Student: The target is choline binding protein J from Streptococcus.

Its sequence: MQTGWKQIGNKWYYLRSSGAMATGWYQEGTTWYYLDQPNGDMKTGWQYLGNKWYYLRSSGAMVTGWYQDGLTWYYLNAGNGDMKTGWFQVNGKWYYAYSSGALAVNTTVDGYYVNYNGEWVR

The starting minibinder: MTEKELEFLRKLKEILIELAKQFKEAKEAGDEELANETYKKIAYYLALFHKNAALDSEEAMKIVMEVRAVSREVAAQ

A model of the two together, with the target as the first chain:
Amino acid sequence: MQTGWKQIGNKWYYLRSSGAMATGWYQEGTTWYYLDQPNGDMKTGWQYLGNKWYYLRSSGAMVTGWYQDGLTWYYLNAGNGDMKTGWFQVNGKWYYAYSSGALAVNTTVDGYYVNYNGEWVR
Amino acid sequence: MTEKELEFLRKLKEILIELAKQFKEAKEAGDEELANETYKKIAYYLALFHKNAALDSEEAMKIVMEVRAVSREVAAQ
């Protein structure tokens, strides 16, 4: 009985020890993956799931924390990996993400200046 | 987002696509001054795009994804 990660064509699947194909969120160690519901293929890139945005690396691994996509920074919630929007705090510093998730830098939002690192400067 | 707001986003996307092309051409030509000037315009319009974008419809999401792809192309130069 084959179990574990399997590549069929250019798509990846995960077979549980029972032989059943995993779908939905799957955690392996400390890393989360998303397998399509119902097809089971591993998803990568930006994904809109359960009314929240996530980013999955090309390996399928869910990103948490700071992530740079092109010229733009995003913050994926350290716990659940969902993309932050609005004002949020990381390590005691305040940041603002637009509704697209993009970090605001070197600009004023709601009367508060955020610097080139996106940090609110009092 | 209204259809008028979506049209504004599409126009910003088209501006960014053209600026990305100009940036690539300037980099390929070794014209650092033009590349830097074009990059500043890209940064301006990208910020303007994100200030006005909302991920509240399939069409808005598609436009945002296209702009993210343009941003990646610029970053890769």

Tutor: All structures and outcomes here are computed predictions, untested by experiment.

Student: Does L55N/R72F/A75V reduce the binder's predicted affinity?

Tutor: The binder's loop residue Leu55 rests on the target's Trp53 and Ser100. On helix 3, Arg72 forms a salt bridge with target Asp69, and Ala75 meets target Gly70. With these edits, yes, predicted affinity decreases. No reliable pose emerges. Losing a hydrophobic contact and a charge pair may both matter. The starting design remains our reference.

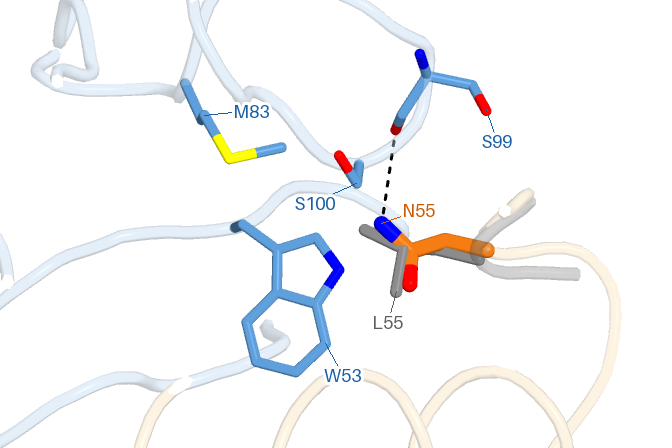
L55N is shown with the old side chain gray, the new one orange, and target Trp53, Met83, Ser99 and Ser100 blue. Only one of the repeated predictions is pictured each time, with dashes for its possible hydrogen bonds; the discussion ignores those that don't recur across predictions.

Student: On binder helix 2, Leu46 touches target Leu71, and Lys51 lies against target Tyr98. Is modelled binding diminished in the L46E/K51L variant?

Tutor: Yes, greatly, and the binder's placement becomes uncertain. A carboxylate probably makes a poor neighbour for the target's leucine.

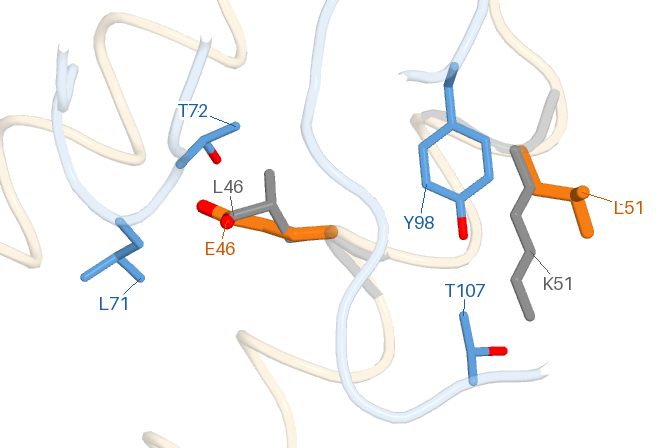
L46E/K51L is laid onto the reference pose beside target Leu71, Thr72, Tyr98 and Thr107.

Student: What would you expect from K51L alone, at that Tyr98 contact?

Tutor: Expect weaker binding. Leucine still touches target Tyr98, so the contacts don't explain the loss. The drop is smaller than before, suggesting that L46E did harm of its own.

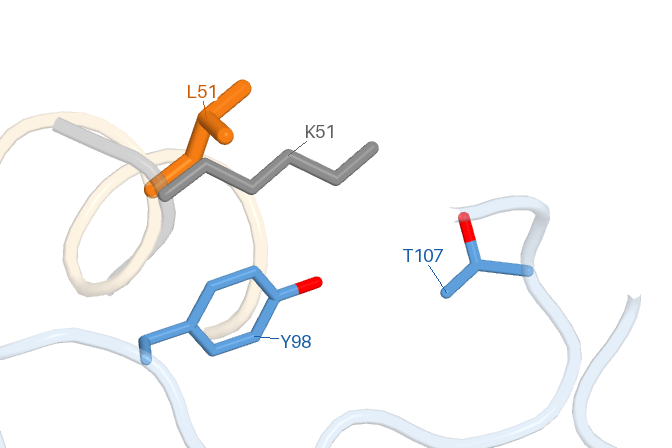
K51L is shown with target Tyr98 and Thr107.

Student: If K51P replaced the same lysine, would the complex be more or less stable?

Tutor: Much less stable, by prediction, with no dependable pose. Proline lacks a backbone NH and probably disrupts helix 2.

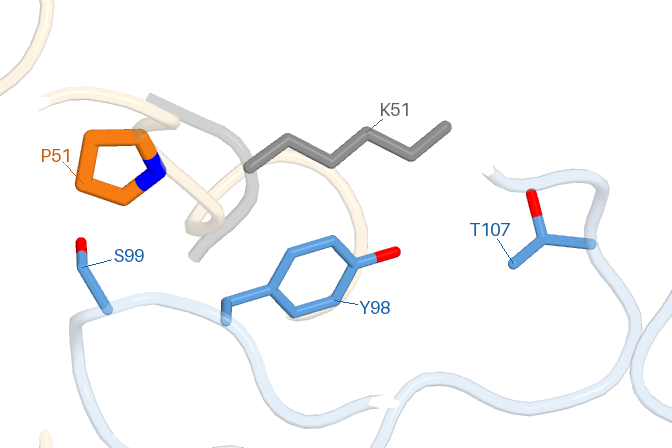
K51P is shown with target Tyr98, Ser99 and Thr107.

Student: Binder Tyr39, on helix 2, touches target Leu71, while Met65, on helix 3, meets target Trp46 and Trp53. Does Y39F/M65F reduce predicted affinity?

Tutor: No, predicted affinity increases, and this becomes the reference. Both phenylalanines keep those partners, though binder Met61 loses contact with target Tyr48. A ring may fit the tryptophans better, and shedding a hydroxyl may suit the leucine, but neither edit can take sole credit.

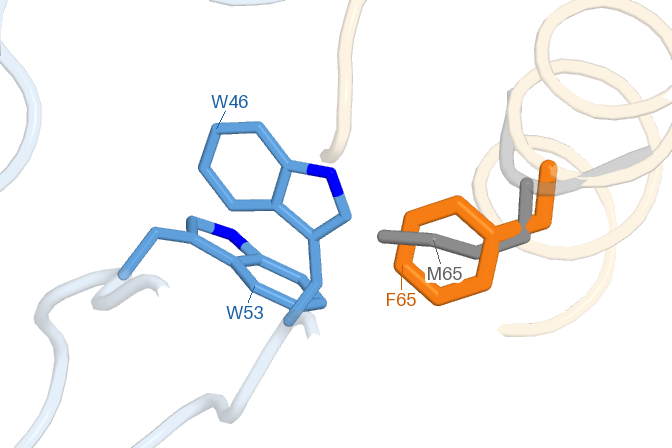
M65F is shown with target Trp46 and Trp53.

Student: The binder's Ile42, on helix 2, grazes target Leu71, its loop residue Ala53 brushes target Ser99 and Ser100, and its Arg72 pairs with target Asp69. Is modelled binding diminished in I42L/A53N/R72Q?

Tutor: Yes, sharply, leaving no trustworthy pose. Neutral glutamine cannot preserve the salt bridge, a plausible cause, though the other edits may contribute.

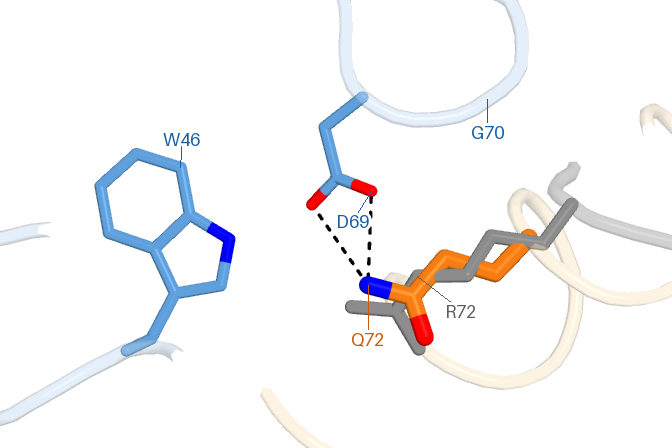
R72Q is shown with target Trp46, Asp69 and Gly70.

Student: What would you expect from L55K/R68A?

Tutor: Binder Leu55 covers target Trp53 and Ser100. Arg68, on helix 3, lies against target Trp46 and Tyr74, hydrogen bonding to that tyrosine and the Ser100 backbone. Expect far weaker binding from the variant. Its pose is unresolved, but alanine presumably cannot replace arginine's network, and lysine may suit the loop poorly.

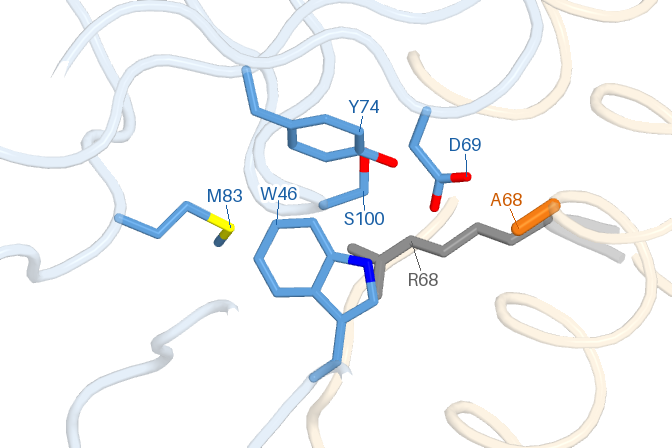
R68A is shown with target Trp46, Asp69, Tyr74, Met83 and Ser100.

Student: Binder Phe39 touches target Leu71, whose backbone hydrogen bonds with Ser71 on binder helix 3. Would F39E/S71L make the complex more or less stable?

Tutor: Far less stable in the prediction, with no convincing placement. Putting charge at a hydrophobic contact and removing serine's hydroxyl probably both loosen the hold on that target loop.

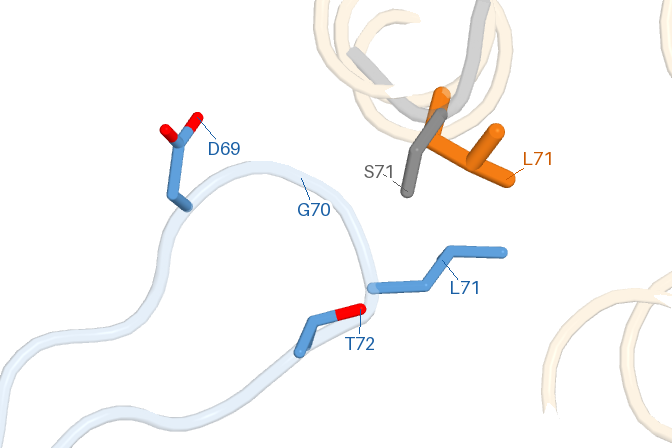
S71L is shown with target Asp69, Gly70, Leu71 and Thr72.

Student: His50, on binder helix 2, contacts target Tyr98 and Ala102 and hydrogen bonds to target Ser100. Does H50N reduce predicted affinity?

Tutor: No, it is predicted to rise. Asparagine keeps both packing partners and hydrogen bonds to target Thr72 instead, while binder Ala53 gains a backbone hydrogen bond to target Ser99. The smaller amide may let the neighbouring loop settle. This is the new reference.

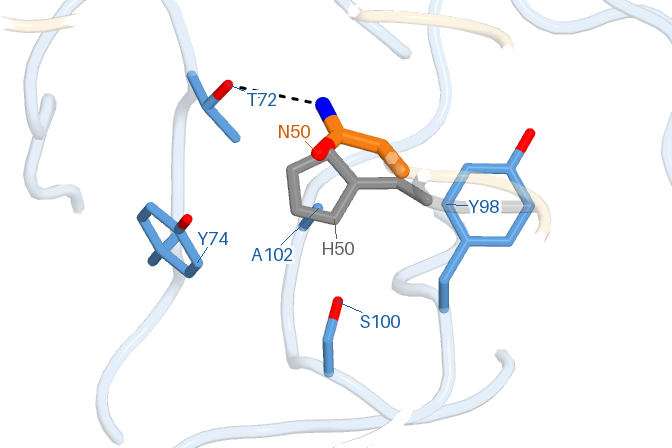
H50N is shown with target Thr72, Tyr74, Tyr98, Ser100 and Ala102.

Student: F39M/A53M changes that alanine and the ring against target Leu71. Is modelled binding diminished?

Tutor: Yes, greatly. Binder Met53 keeps the backbone bond and adds contact with target Ser100, but Met39 scarcely reaches target Leu71. Lost ring packing or crowding at the loop could be responsible.

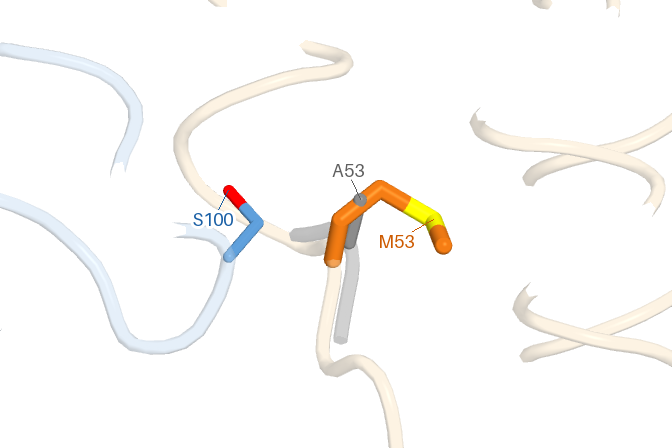
A53M is shown with target Ser100.

Student: Ala69, on binder helix 3, has no lasting target contact. What would you expect from A69E?

Tutor: Expect roughly unchanged binding. Glutamate finds no partner either, which probably explains the tolerance. The reference stays.

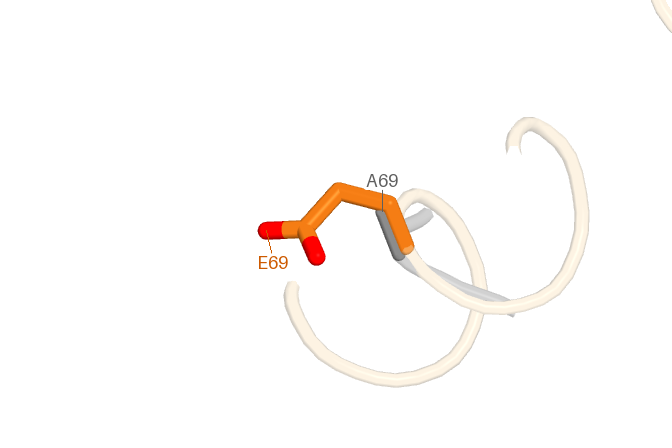
A69E is shown with no target residue near enough to draw.

Student: Binder Glu7 and Thr38, on helices 1 and 2, make no persistent target contact, while Met61, on helix 3, touches target Trp53. Would E7K/T38I/M61R make the complex more or less stable?

Tutor: More stable, as computed, so all three enter the reference. Only Arg61 engages the target, at Tyr48 and Trp53. A cation against aromatic rings is an appealing explanation, though the other edits could help indirectly.

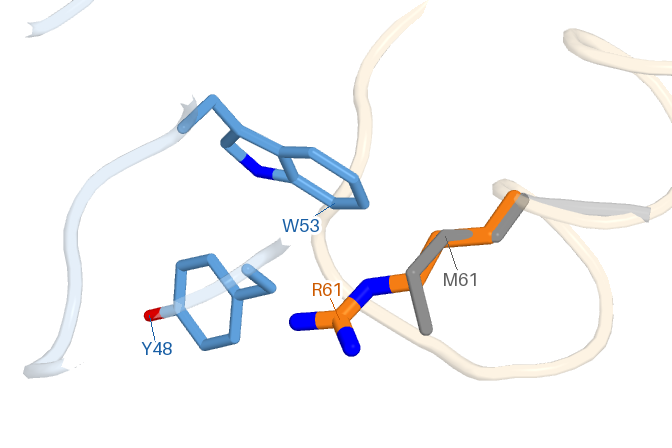
M61R is shown with target Tyr48 and Trp53.

Student: R61K/R72G replaces that arginine and the one paired with target Asp69. Does it reduce predicted affinity?

Tutor: Yes, predicted affinity falls. Binder Lys61 keeps target Trp53 but loses Tyr48, and binder Gly72 gives up the salt bridge, merely skimming target Gly70. Either loss could matter, and glycine may also loosen the helix.

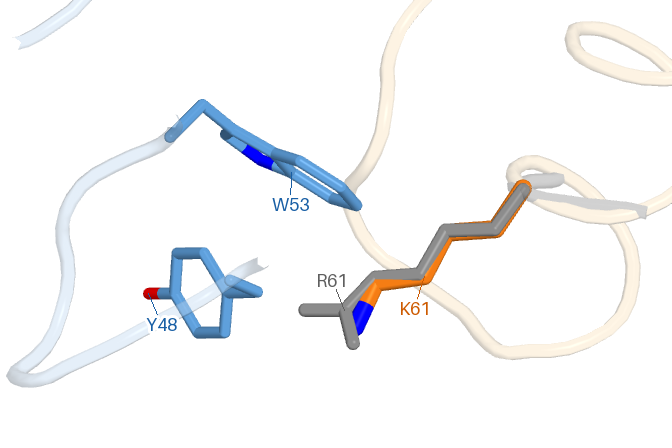
R61K is shown with target Tyr48 and Trp53.

Student: Binder Phe39 meets target Leu71, Lys51 meets target Tyr98, and Phe65 spans target Trp46 and Trp53. Is modelled binding diminished in F39L/K51E/F65Y?

Tutor: Yes, the prediction is weaker. Binder Glu51 retains its partner, but Leu39 hardly touches target Leu71, and Tyr65 loses target Trp46. Thinner packing is a likely cause, though the charge reversal may contribute.

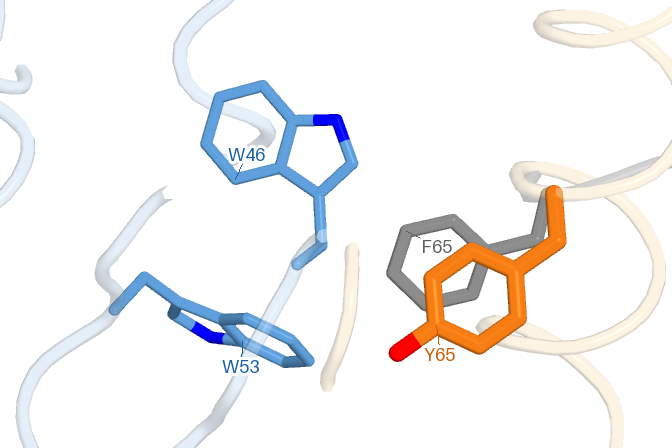
F65Y is shown with target Trp46 and Trp53.

Student: Binder Ala53 has its backbone bond to target Ser99. What would you expect from A53D?

Tutor: Expect weaker binding, even though aspartate keeps that bond and adds another to target Ser100. Stripping water from the carboxylate may cost more than the new bond repays.

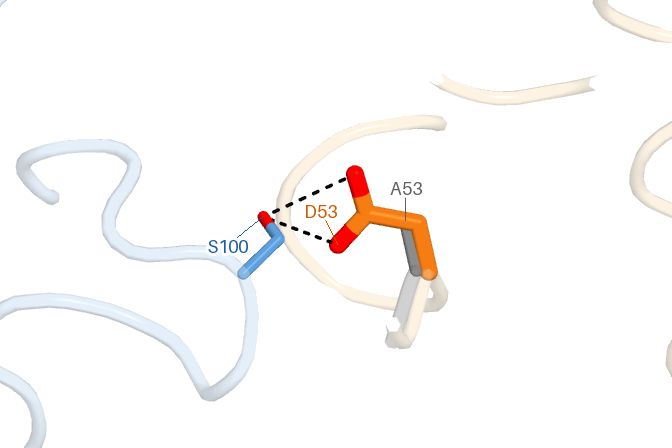
A53D is shown with target Ser100.

Student: Leu48, on binder helix 2, has no regular target partner. Would L48E make the complex more or less stable?

Tutor: About equally stable, by prediction. Glutamate also stays out of contact, so it probably matters little to the interface. The reference keeps leucine.

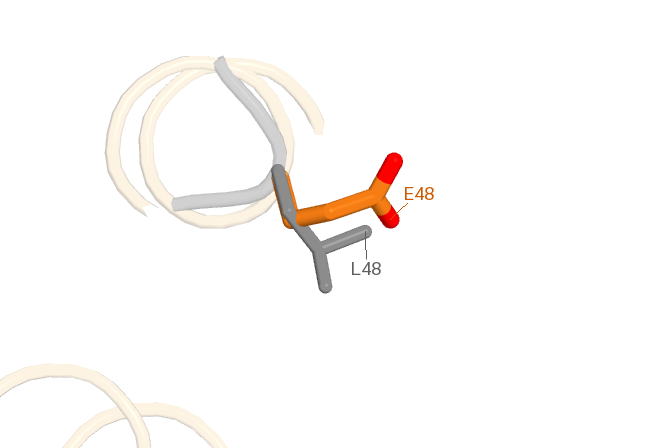
L48E is shown with no target residue close enough to include.

Student: Binder Ile42 only grazes target Leu71. Does I42V reduce predicted affinity?

Tutor: No, predicted affinity seems steady. Valine makes the same glancing contact, suggesting that the extra carbon adds little. The edit is not kept.

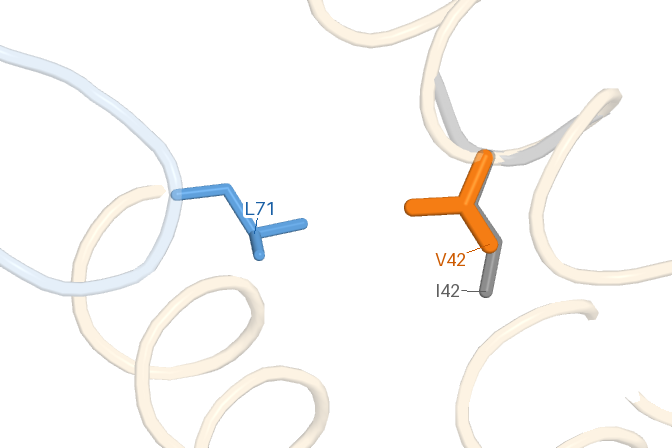
I42V is shown with target Leu71.

Student: Which design comes out best overall?

Tutor: The reference carrying E7K/T38I/Y39F/H50N/M61R/M65F. It is predicted to bind far better than the start, and its interface is modelled with confidence.

Its sequence: MTEKELKFLRKLKEILIELAKQFKEAKEAGDEELANEIFKKIAYYLALFNKNAALDSEEARKIVFEVRAVSREVAAQ

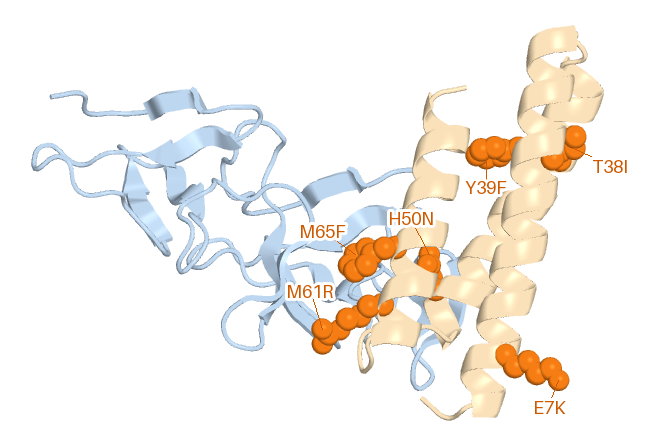
The whole final complex is shown with the target pale blue, the binder pale orange, and side chains that differ from the start as orange spheres.

Student: What does this target want from a binder?

Tutor: The predictions favor arginines and a phenylalanine along helix 3, facing the target's aromatic strands: binder Arg61 on target Tyr48 and Trp53, Phe65 across target Trp46 and Trp53, and Arg68 on target Trp46 and Tyr74, with its hydrogen bonds. Binder Arg72 supplies a positive partner for target Asp69.

Around the target's Leu71, they favor hydrophobic cover from binder Phe39, Leu46, Val74 and Ala75, with binder Ser71 bonding to its backbone. Along the target loop from Tyr98 to Ala102, they favor the binder's compact polar Asn50, long Lys51, small Ala53 and hydrophobic Leu55. Many of these preferences rest on combined edits, and Val74 on its contact alone.

The predictions argue against leucine or proline at binder position 51 and aspartate at 53. Less directly, they discourage acids beside target Leu71 and removal of the interface arginines. Added charge appears tolerated at binder positions 48 and 69, outside the interface, while an extra contact within it does not guarantee better predicted binding.